A binding site that combines exposed backbone, nonpolar side chains and a charged helix poses a mixed chemical problem: a partner must cover the oily surface while satisfying any polar groups it buries. The target here is dynein light chain from Heterotrichida, possibly a single domain of it, and the binder is a 72-residue miniprotein. All structures are modeled, and the effects on binding are estimates untested by experiment.

Target sequence: MAADLSGVDYKKLTQGKTINKFSDMQAEVMNEAIEIVTSTIEKYTKSEALEISDATRFIKEQMDKSFGPSWHVCIGEGYSFDITSQKQNLLYMYYSGIYAILLWKC

Starting binder: SSLTLEDLELIIEAAAEHPDEPELDVELPGGTRLRLEIREVPHDDPDERYLRVTARDEDGAVVMVDFQWVPR

This is the structural model for those sequences.
Amino acid sequence: MAADLSGVDYKKLTQGKTINKFSDMQAEVMNEAIEIVTSTIEKYTKSEALEISDATRFIKEQMDKSFGPSWHVCIGEGYSFDITSQKQNLLYMYYSGIYAILLWKC
Amino acid sequence: SSLTLEDLELIIEAAAEHPDEPELDVELPGGTRLRLEIREVPHDDPDERYLRVTARDEDGAVVMVDFQWVPR
Repeated sequence: MAADLSGVDYKKLTQGKTINKFSDMQAEVMNEAIEIVTSTIEKYTKSEALEISDATRFIKEQMDKSFGPSWHVCIGEGYSFDITSQKQNLLYMYYSGIYAILLWKC
Repeated sequence: SSLTLEDLELIIEAAAEHPDEPELDVELPGGTRLRLEIREVPHDDPDERYLRVTARDEDGAVVMVDFQWVPR
């Protein structure tokens, strides 16, 4: 990348792909979780279609490794989640306007 | 279409209670009907099984995928 010459446009494009809808995580945990989700979705997207099962498994395993078990990770296409205020280390986000991602730790 | 956290927990619990059912039909409290595909992911843990649940609506769209450990 003409890295930081196009960094403004690159950051807008990258940030425009993700929307943090709700989180009660501490900021450092939330930022790492978002990075795990976004890098995983990019890794498992083939021909603009996400391999949802593989991505879900990888995200769960990385979250369990980084923050201890037991994380649930749910990814839906074209669905949304009706989330109210939670106290369960929860992150609810969208990626690409299509994928709803919900993470939480029991 | 939206699902509550309680809906997701019901799906997760239904899969955990029926780990040997490859397909399970559920109806959520709001009337949404889903088909759960439940598959054991091979793993050598002596105490737990690793399950994948894929929930699809009546049109076949994937509503959620989840992975969880359940007792043997």

Initially, the binder's N-terminal loop pairs with target S80 and D82, and its first helix covers target F81 and W104. Its fourth strand runs past target E77, C74 and H72, beside the helix bearing I52 to D64. Each design changes the running best, initially this starting binder.

## Design 1

L5Y/M64Y on the binder: predicted binding is far below the running best. Binder L5, in the first helix, rests on target W104, and M64, in the fourth strand, on target C74. The variant has no reliable pose. Either tyrosine may crowd its site or bury an unpaired hydroxyl.

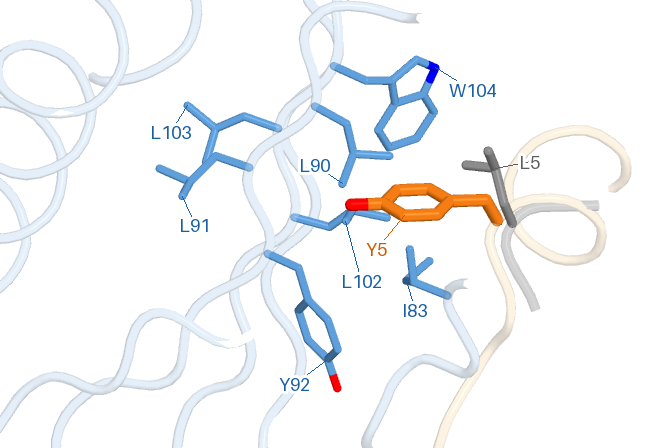
L5Y laid onto the earlier pose near target L90, L102 and W104, with the old side chain gray, the new orange and target residues blue. These views use one predicted model apiece and draw its polar contacts as dashes; the text goes by what most predictions agree on, which may be fewer bonds.

## Design 2

With V63A, this binder is predicted to grip the target far worse. Binder V63, in the fourth strand, lies against target Y79. Alanine removes two methyl groups, probably leaving that ring poorly covered, and no dependable pose emerges.

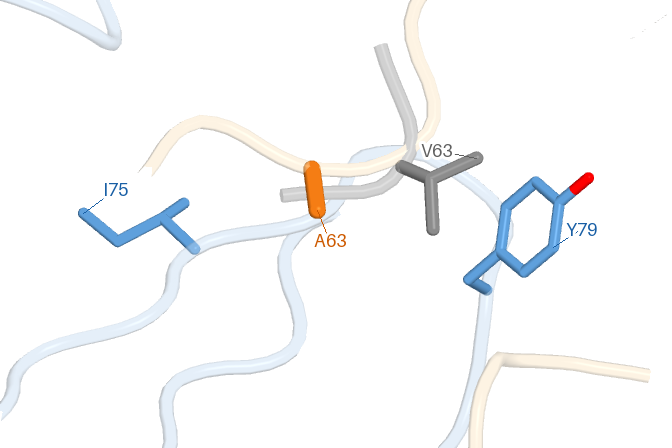
V63A laid onto the earlier pose beside target I75 and Y79.

## Design 3

The L8I/F67L variant is expected to bind much less strongly than the running best. Binder L8 contacts target F81 and W104, while F67 lies along target S53, T56, R57 and K60. Altered branching or the lost ring could spoil the fit, but the uncertain pose cannot distinguish them.

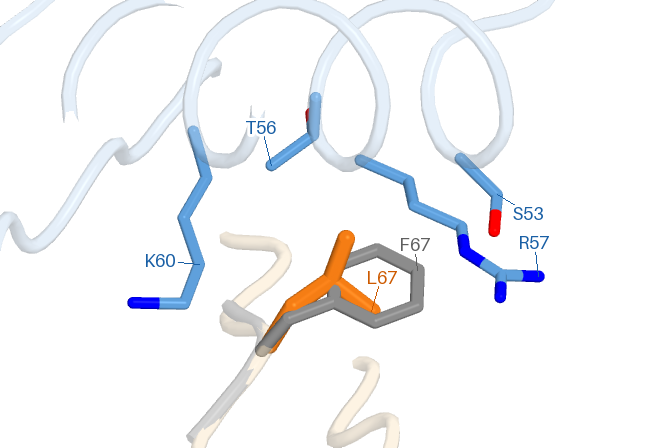
F67L laid onto the earlier pose beside target S53, T56, R57 and K60.

## Design 4

L5S is tried; modeled binding drops sharply. Small, polar serine replaces the leucine on target W104, and the binder has no convincing placement. This lone change suggests that position 5 needs nonpolar bulk.

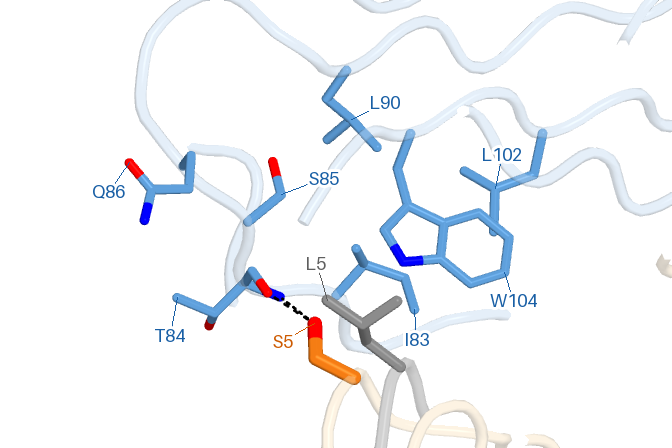
L5S near target I83, L90, L102 and W104.

## Design 5

For M64V, the predicted direction of binding is upward. Valine keeps methionine's contact with target C74, and binder L8 now reaches that cysteine too, although binder V62 loses its backbone hydrogen bond to target E77. Valine's preference for strands may help. M64V is carried forward.

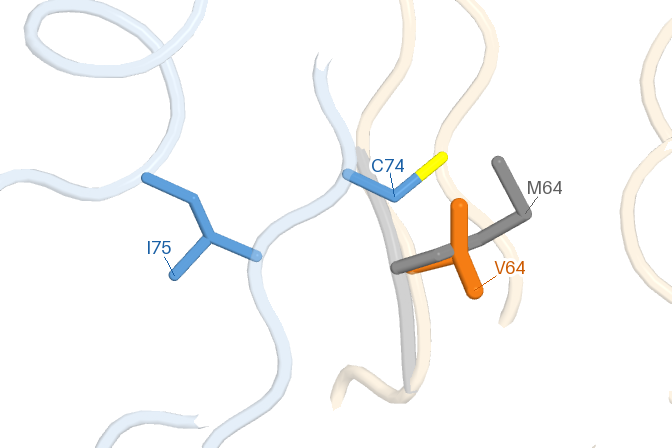
M64V beside target C74 and I75.

## Design 6

L5G/L8R on the binder: computed binding is far down. Binder L5 contacts target K87 and W104, and L8 covers target C74, F81 and W104. No credible pose remains, plausibly because glycine removes a side chain and loosens the helix while arginine brings charge into a nonpolar patch.

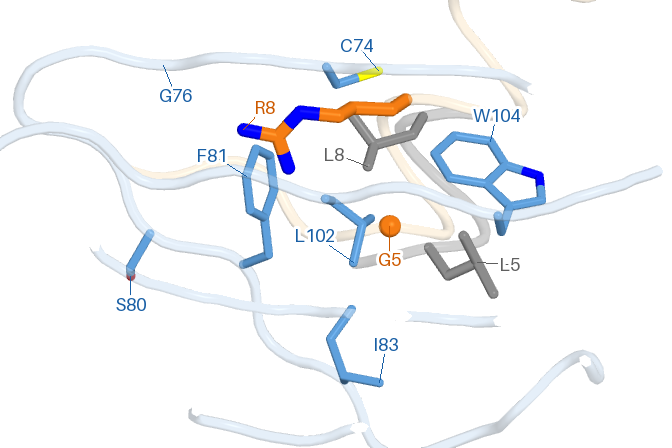
L5G/L8R laid onto the earlier pose near target C74, F81 and W104.

## Design 7

With D66E, this binder is predicted to hold the target better. Aspartate hydrogen-bonds to target H72; the longer glutamate instead lies against target R57 and K60, a favorable setting for an acid, and its backbone pairs with target V73. Binder V64 leaves target C74 and binder V65 leaves target I52, suggesting that the strand repositions. D66E is retained.

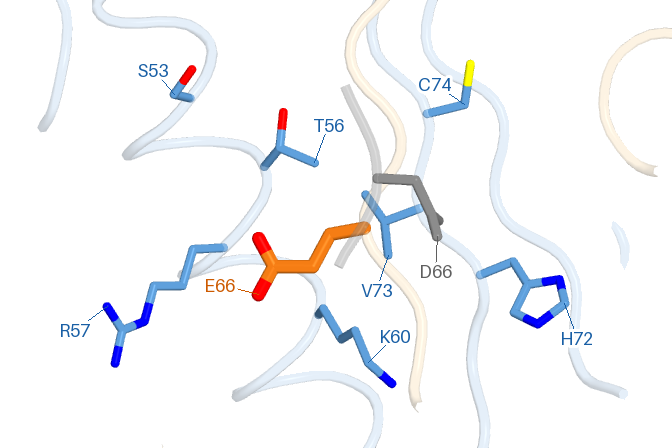
D66E among target R57, K60, H72 and V73.

## Design 8

The S1H/V41A/E66K variant is expected to bind far more weakly than the running best. Binder S1 contacts target Y79 and S80, V41 in the second strand meets target R57, and E66 lies by target R57 and K60. Lysine could be repelled there, but three changes and an unresolved pose leave the cause open.

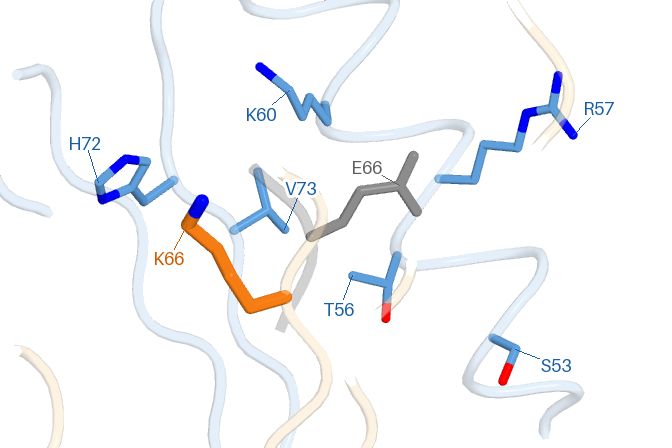
E66K laid onto the earlier pose near target R57, K60 and V73.

## Design 9

V41Q/T54S/V63D is tried; modeled binding falls steeply. Binder V41 contacts target R57, T54 grazes target S53, and V63 nestles against target G76, Y79 and F81. The variant's placement is unreliable. Burying aspartate among aromatic rings is a likely cost, though it is not isolated.

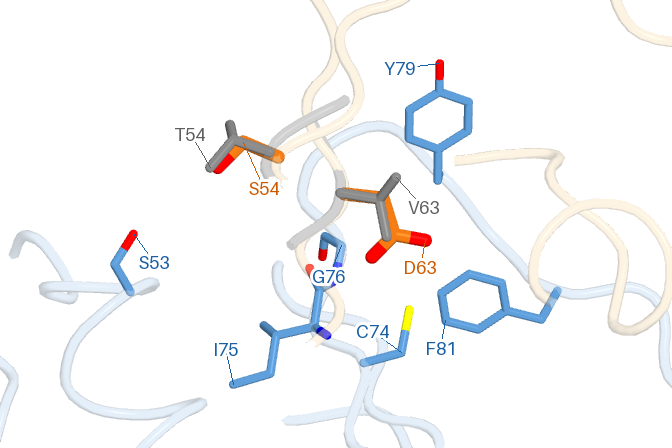
T54S/V63D laid onto the earlier pose near target S53, G76, Y79 and F81.

## Design 10

For E9D/A55L, predicted binding moves strongly downward. Binder E9, in the first helix, forms a salt bridge with target K87, while A55, in the third strand, only brushes target Y79. Aspartate may fall short or leucine may crowd its neighbors; no trustworthy pose settles the matter.

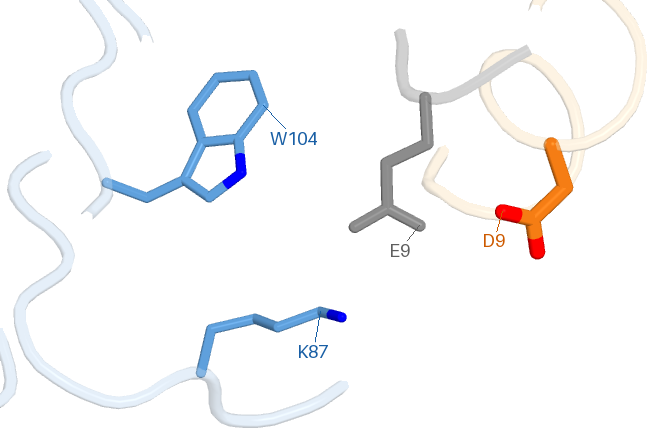
E9D laid onto the earlier pose near target K87 and W104.

## Design 11

Y50R/R52Q/V62I on the binder: predicted binding is far above the running best. In the third strand, R50 keeps tyrosine's contact with target K60, and Q52 adds a hydrogen bond to the backbone of target S53. Binder I62 pairs with target E77 as valine does, and binder Q68 gains a hydrogen bond to target K60. The added polar bonds may explain the gain, and all three changes are kept.

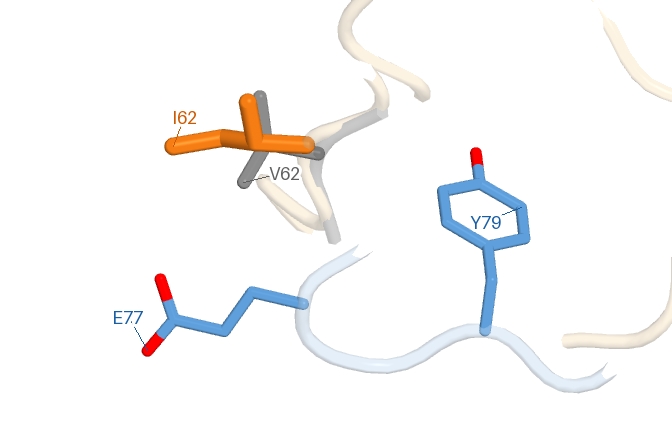
V62I beside target E77 and Y79.

## Design 12

With L5F/Q68D, this binder is computed to grip the target better. Where leucine touches target W104, phenylalanine also reaches I83, K87, L90 and L102, apparently filling a largely nonpolar pocket. Binder D68 replaces a hydrogen bond to target K60 with a salt bridge and bonds to target S70, though it approaches the like-charged target D64. Either change could be responsible, and both are carried forward.

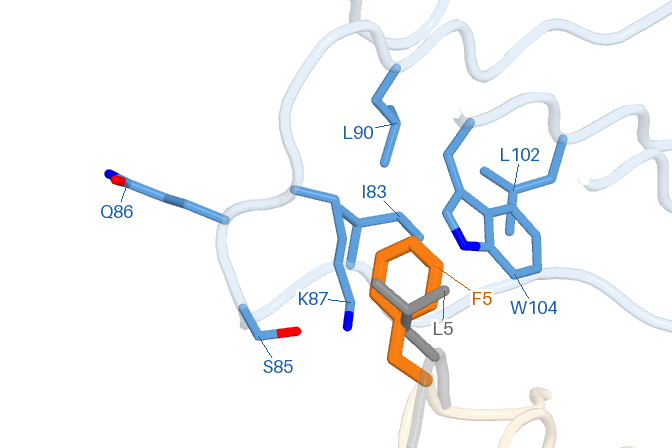
L5F among target I83, K87, L90, L102 and W104.

## Design 13

The A61I variant is expected to bind less strongly than the running best. Binder A61, in the fourth strand, fits against target G78 and Y79, whereas isoleucine merely skims target E77. Binder V63 also loses target Y79, suggesting that the larger residue disturbs a close fit.

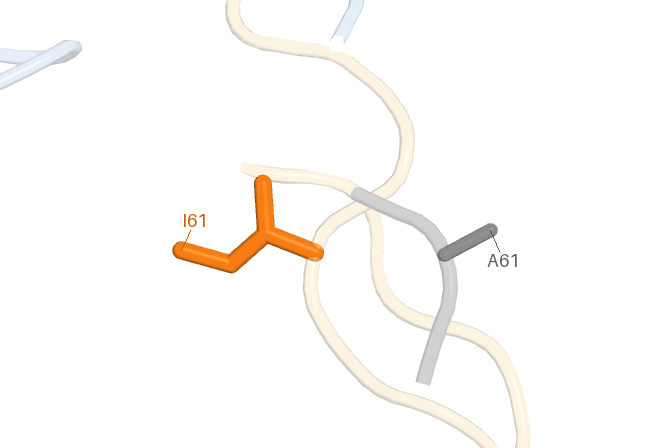
A61I with the old binder laid onto the new pose and no target residue near enough to draw.

## Design 14

R50Y/I62F is tried; modeled binding declines. In the running best, binder R50 forms a salt bridge with target D64 despite lying near the positive K60. Tyrosine keeps only the K60 contact. Binder F62 preserves the pairing with target E77 and adds contact with target I52, which apparently does not offset the lost bridge.

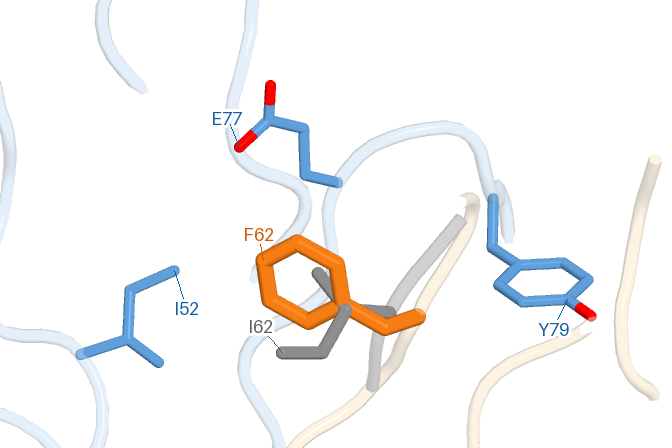
I62F near target I52, E77 and Y79.

## Design 15

For R50Y/V64M/E66N, the predicted trend in binding is sharply downward. Binder Y50 exchanges the bridge to target D64 for a hydrogen bond to target E61. Binder position 64 gives up target I52, T56 and backbone pairing with I75, contacting C74 instead. Binder N66 leaves target R57 and K60 but still bonds to the V73 backbone. The strand seems to slip toward its starting arrangement.

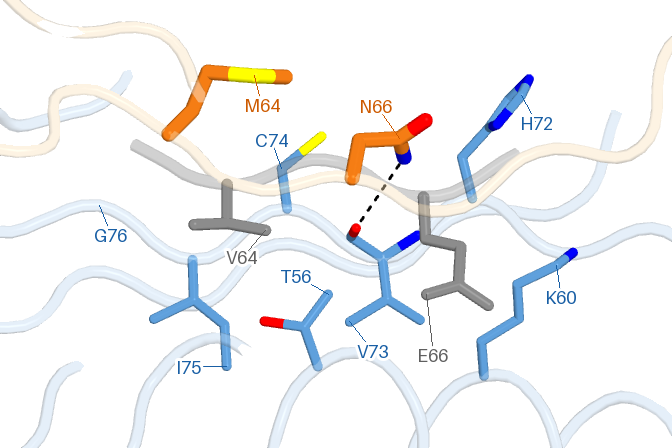
V64M/E66N near target T56, K60, V73, C74 and I75.

## Design 16

L3G/D59Q/V65I on the binder: predicted binding is down. Binder L3 covers target Y79 and F81 and pairs with the backbone of S80 and D82; glycine holds none of these. The pose shifts, and binder S1 also loses its contacts. Binder position 59 remains without a steady partner and I65 keeps target C74, so the loosened N-terminal loop is the likeliest cause.

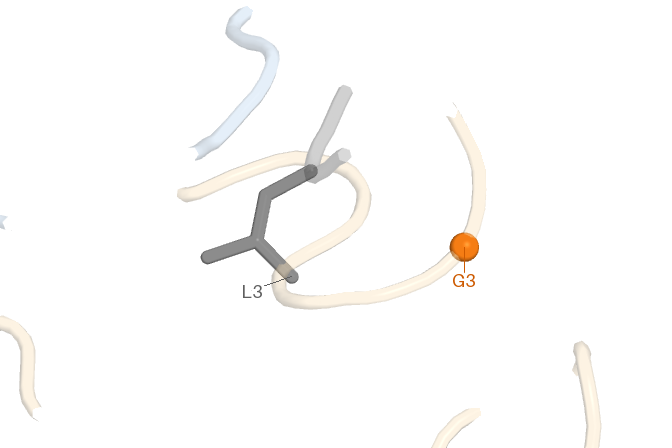
L3G with the old binder laid onto the new pose and no target residue within drawing range.

## Design 17

With R50Y, this binder is predicted to grip the target far worse. Tyrosine still touches target K60 but cannot form the salt bridge to target D64. Binder V41 loses target R57, and binder Q52 loses target S53. This isolated change suggests that arginine helps hold the sheet against the target helix. The contacts do not clearly explain why the loss is milder alongside I62F.

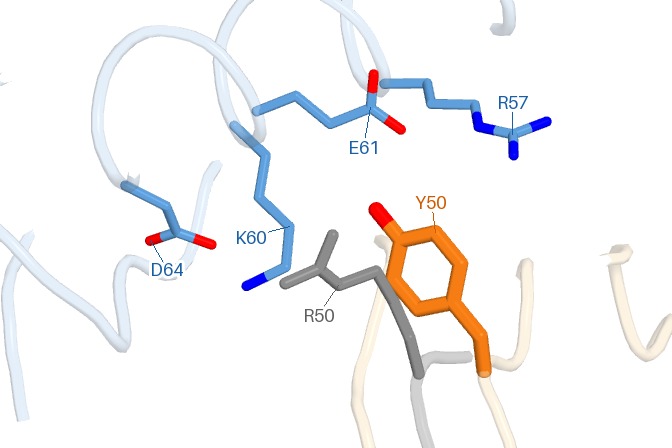
R50Y near target R57, K60, E61 and D64.

## Design 18

The S2L variant is expected to bind about as strongly as the running best. In the N-terminal loop, serine only grazes target S80 and D82, while leucine lies against both and F81. The added contact brings no evident benefit, and S2L is not kept.

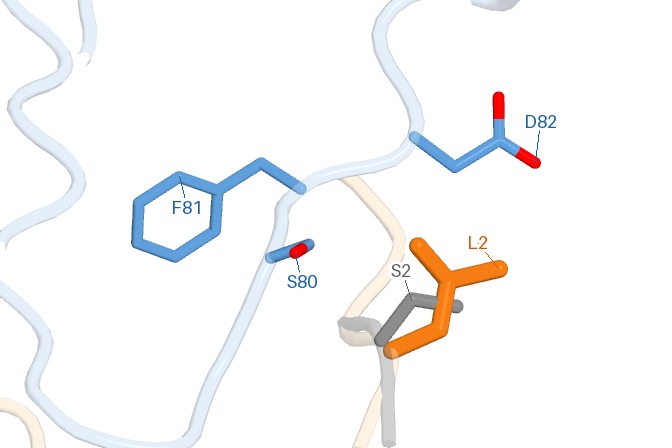
S2L beside target S80, F81 and D82.

## Design 19

V64N is tried; modeled binding holds steady. Asparagine keeps valine's contact with target I52 and backbone pairing with target I75, and replaces packing on target T56 with a hydrogen bond. That bond may repay the cost of burying an amide. Valine stays.

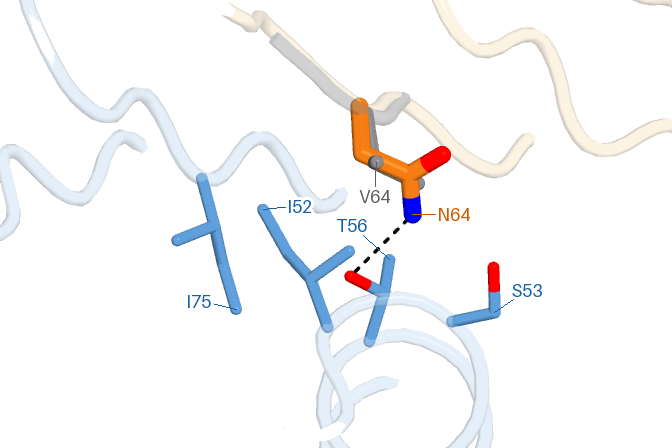
V64N near target I52, T56 and I75.

## Final binder and site preferences

The overall best is design 12, carrying L5F/Y50R/R52Q/V62I/M64V/D66E/Q68D, and it is predicted to bind far better than the starting binder.

Final sequence: SSLTFEDLELIIEAAAEHPDEPELDVELPGGTRLRLEIREVPHDDPDERRLQVTARDEDGAIVVVEFDWVPR

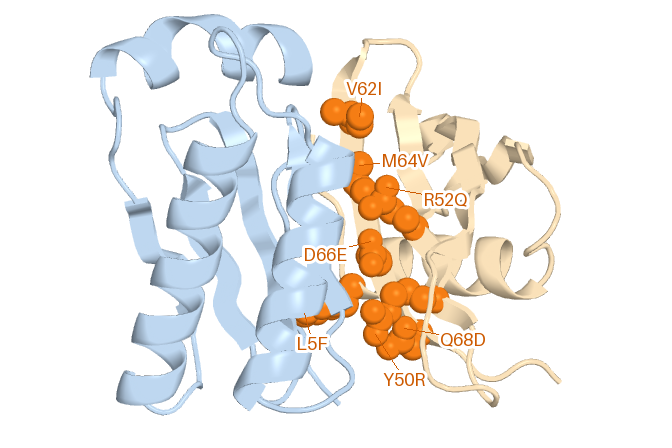
The final complex, with the target pale blue, the binder pale orange and side chains differing from the start as orange spheres.

The predictions favor nonpolar cover around target F81 and W104, with phenylalanine at binder position 5 and leucine at 3 and 8. Near target Y79, they favor a small alanine at binder 61 and valine at 63. Backbone pairing joins binder 1 and 3 to target S80 and D82, and binder 62, 64 and 66 to target E77, I75 and V73. Binder 64 suits a compact side chain, either valine or asparagine.

Along the target helix, the favored binder has R50 facing target D64, Q52 bonding to target S53, and E66 and D68 near target K60. At the other end, binder E9 pairs with target K87.

Single changes argue against serine at binder 5, alanine at 63, isoleucine at 61 and tyrosine at 50 in the final setting. Combined changes suggest, less firmly, avoiding glycine at 3 or 5, buried charge at 8 or 63, and lysine at 66.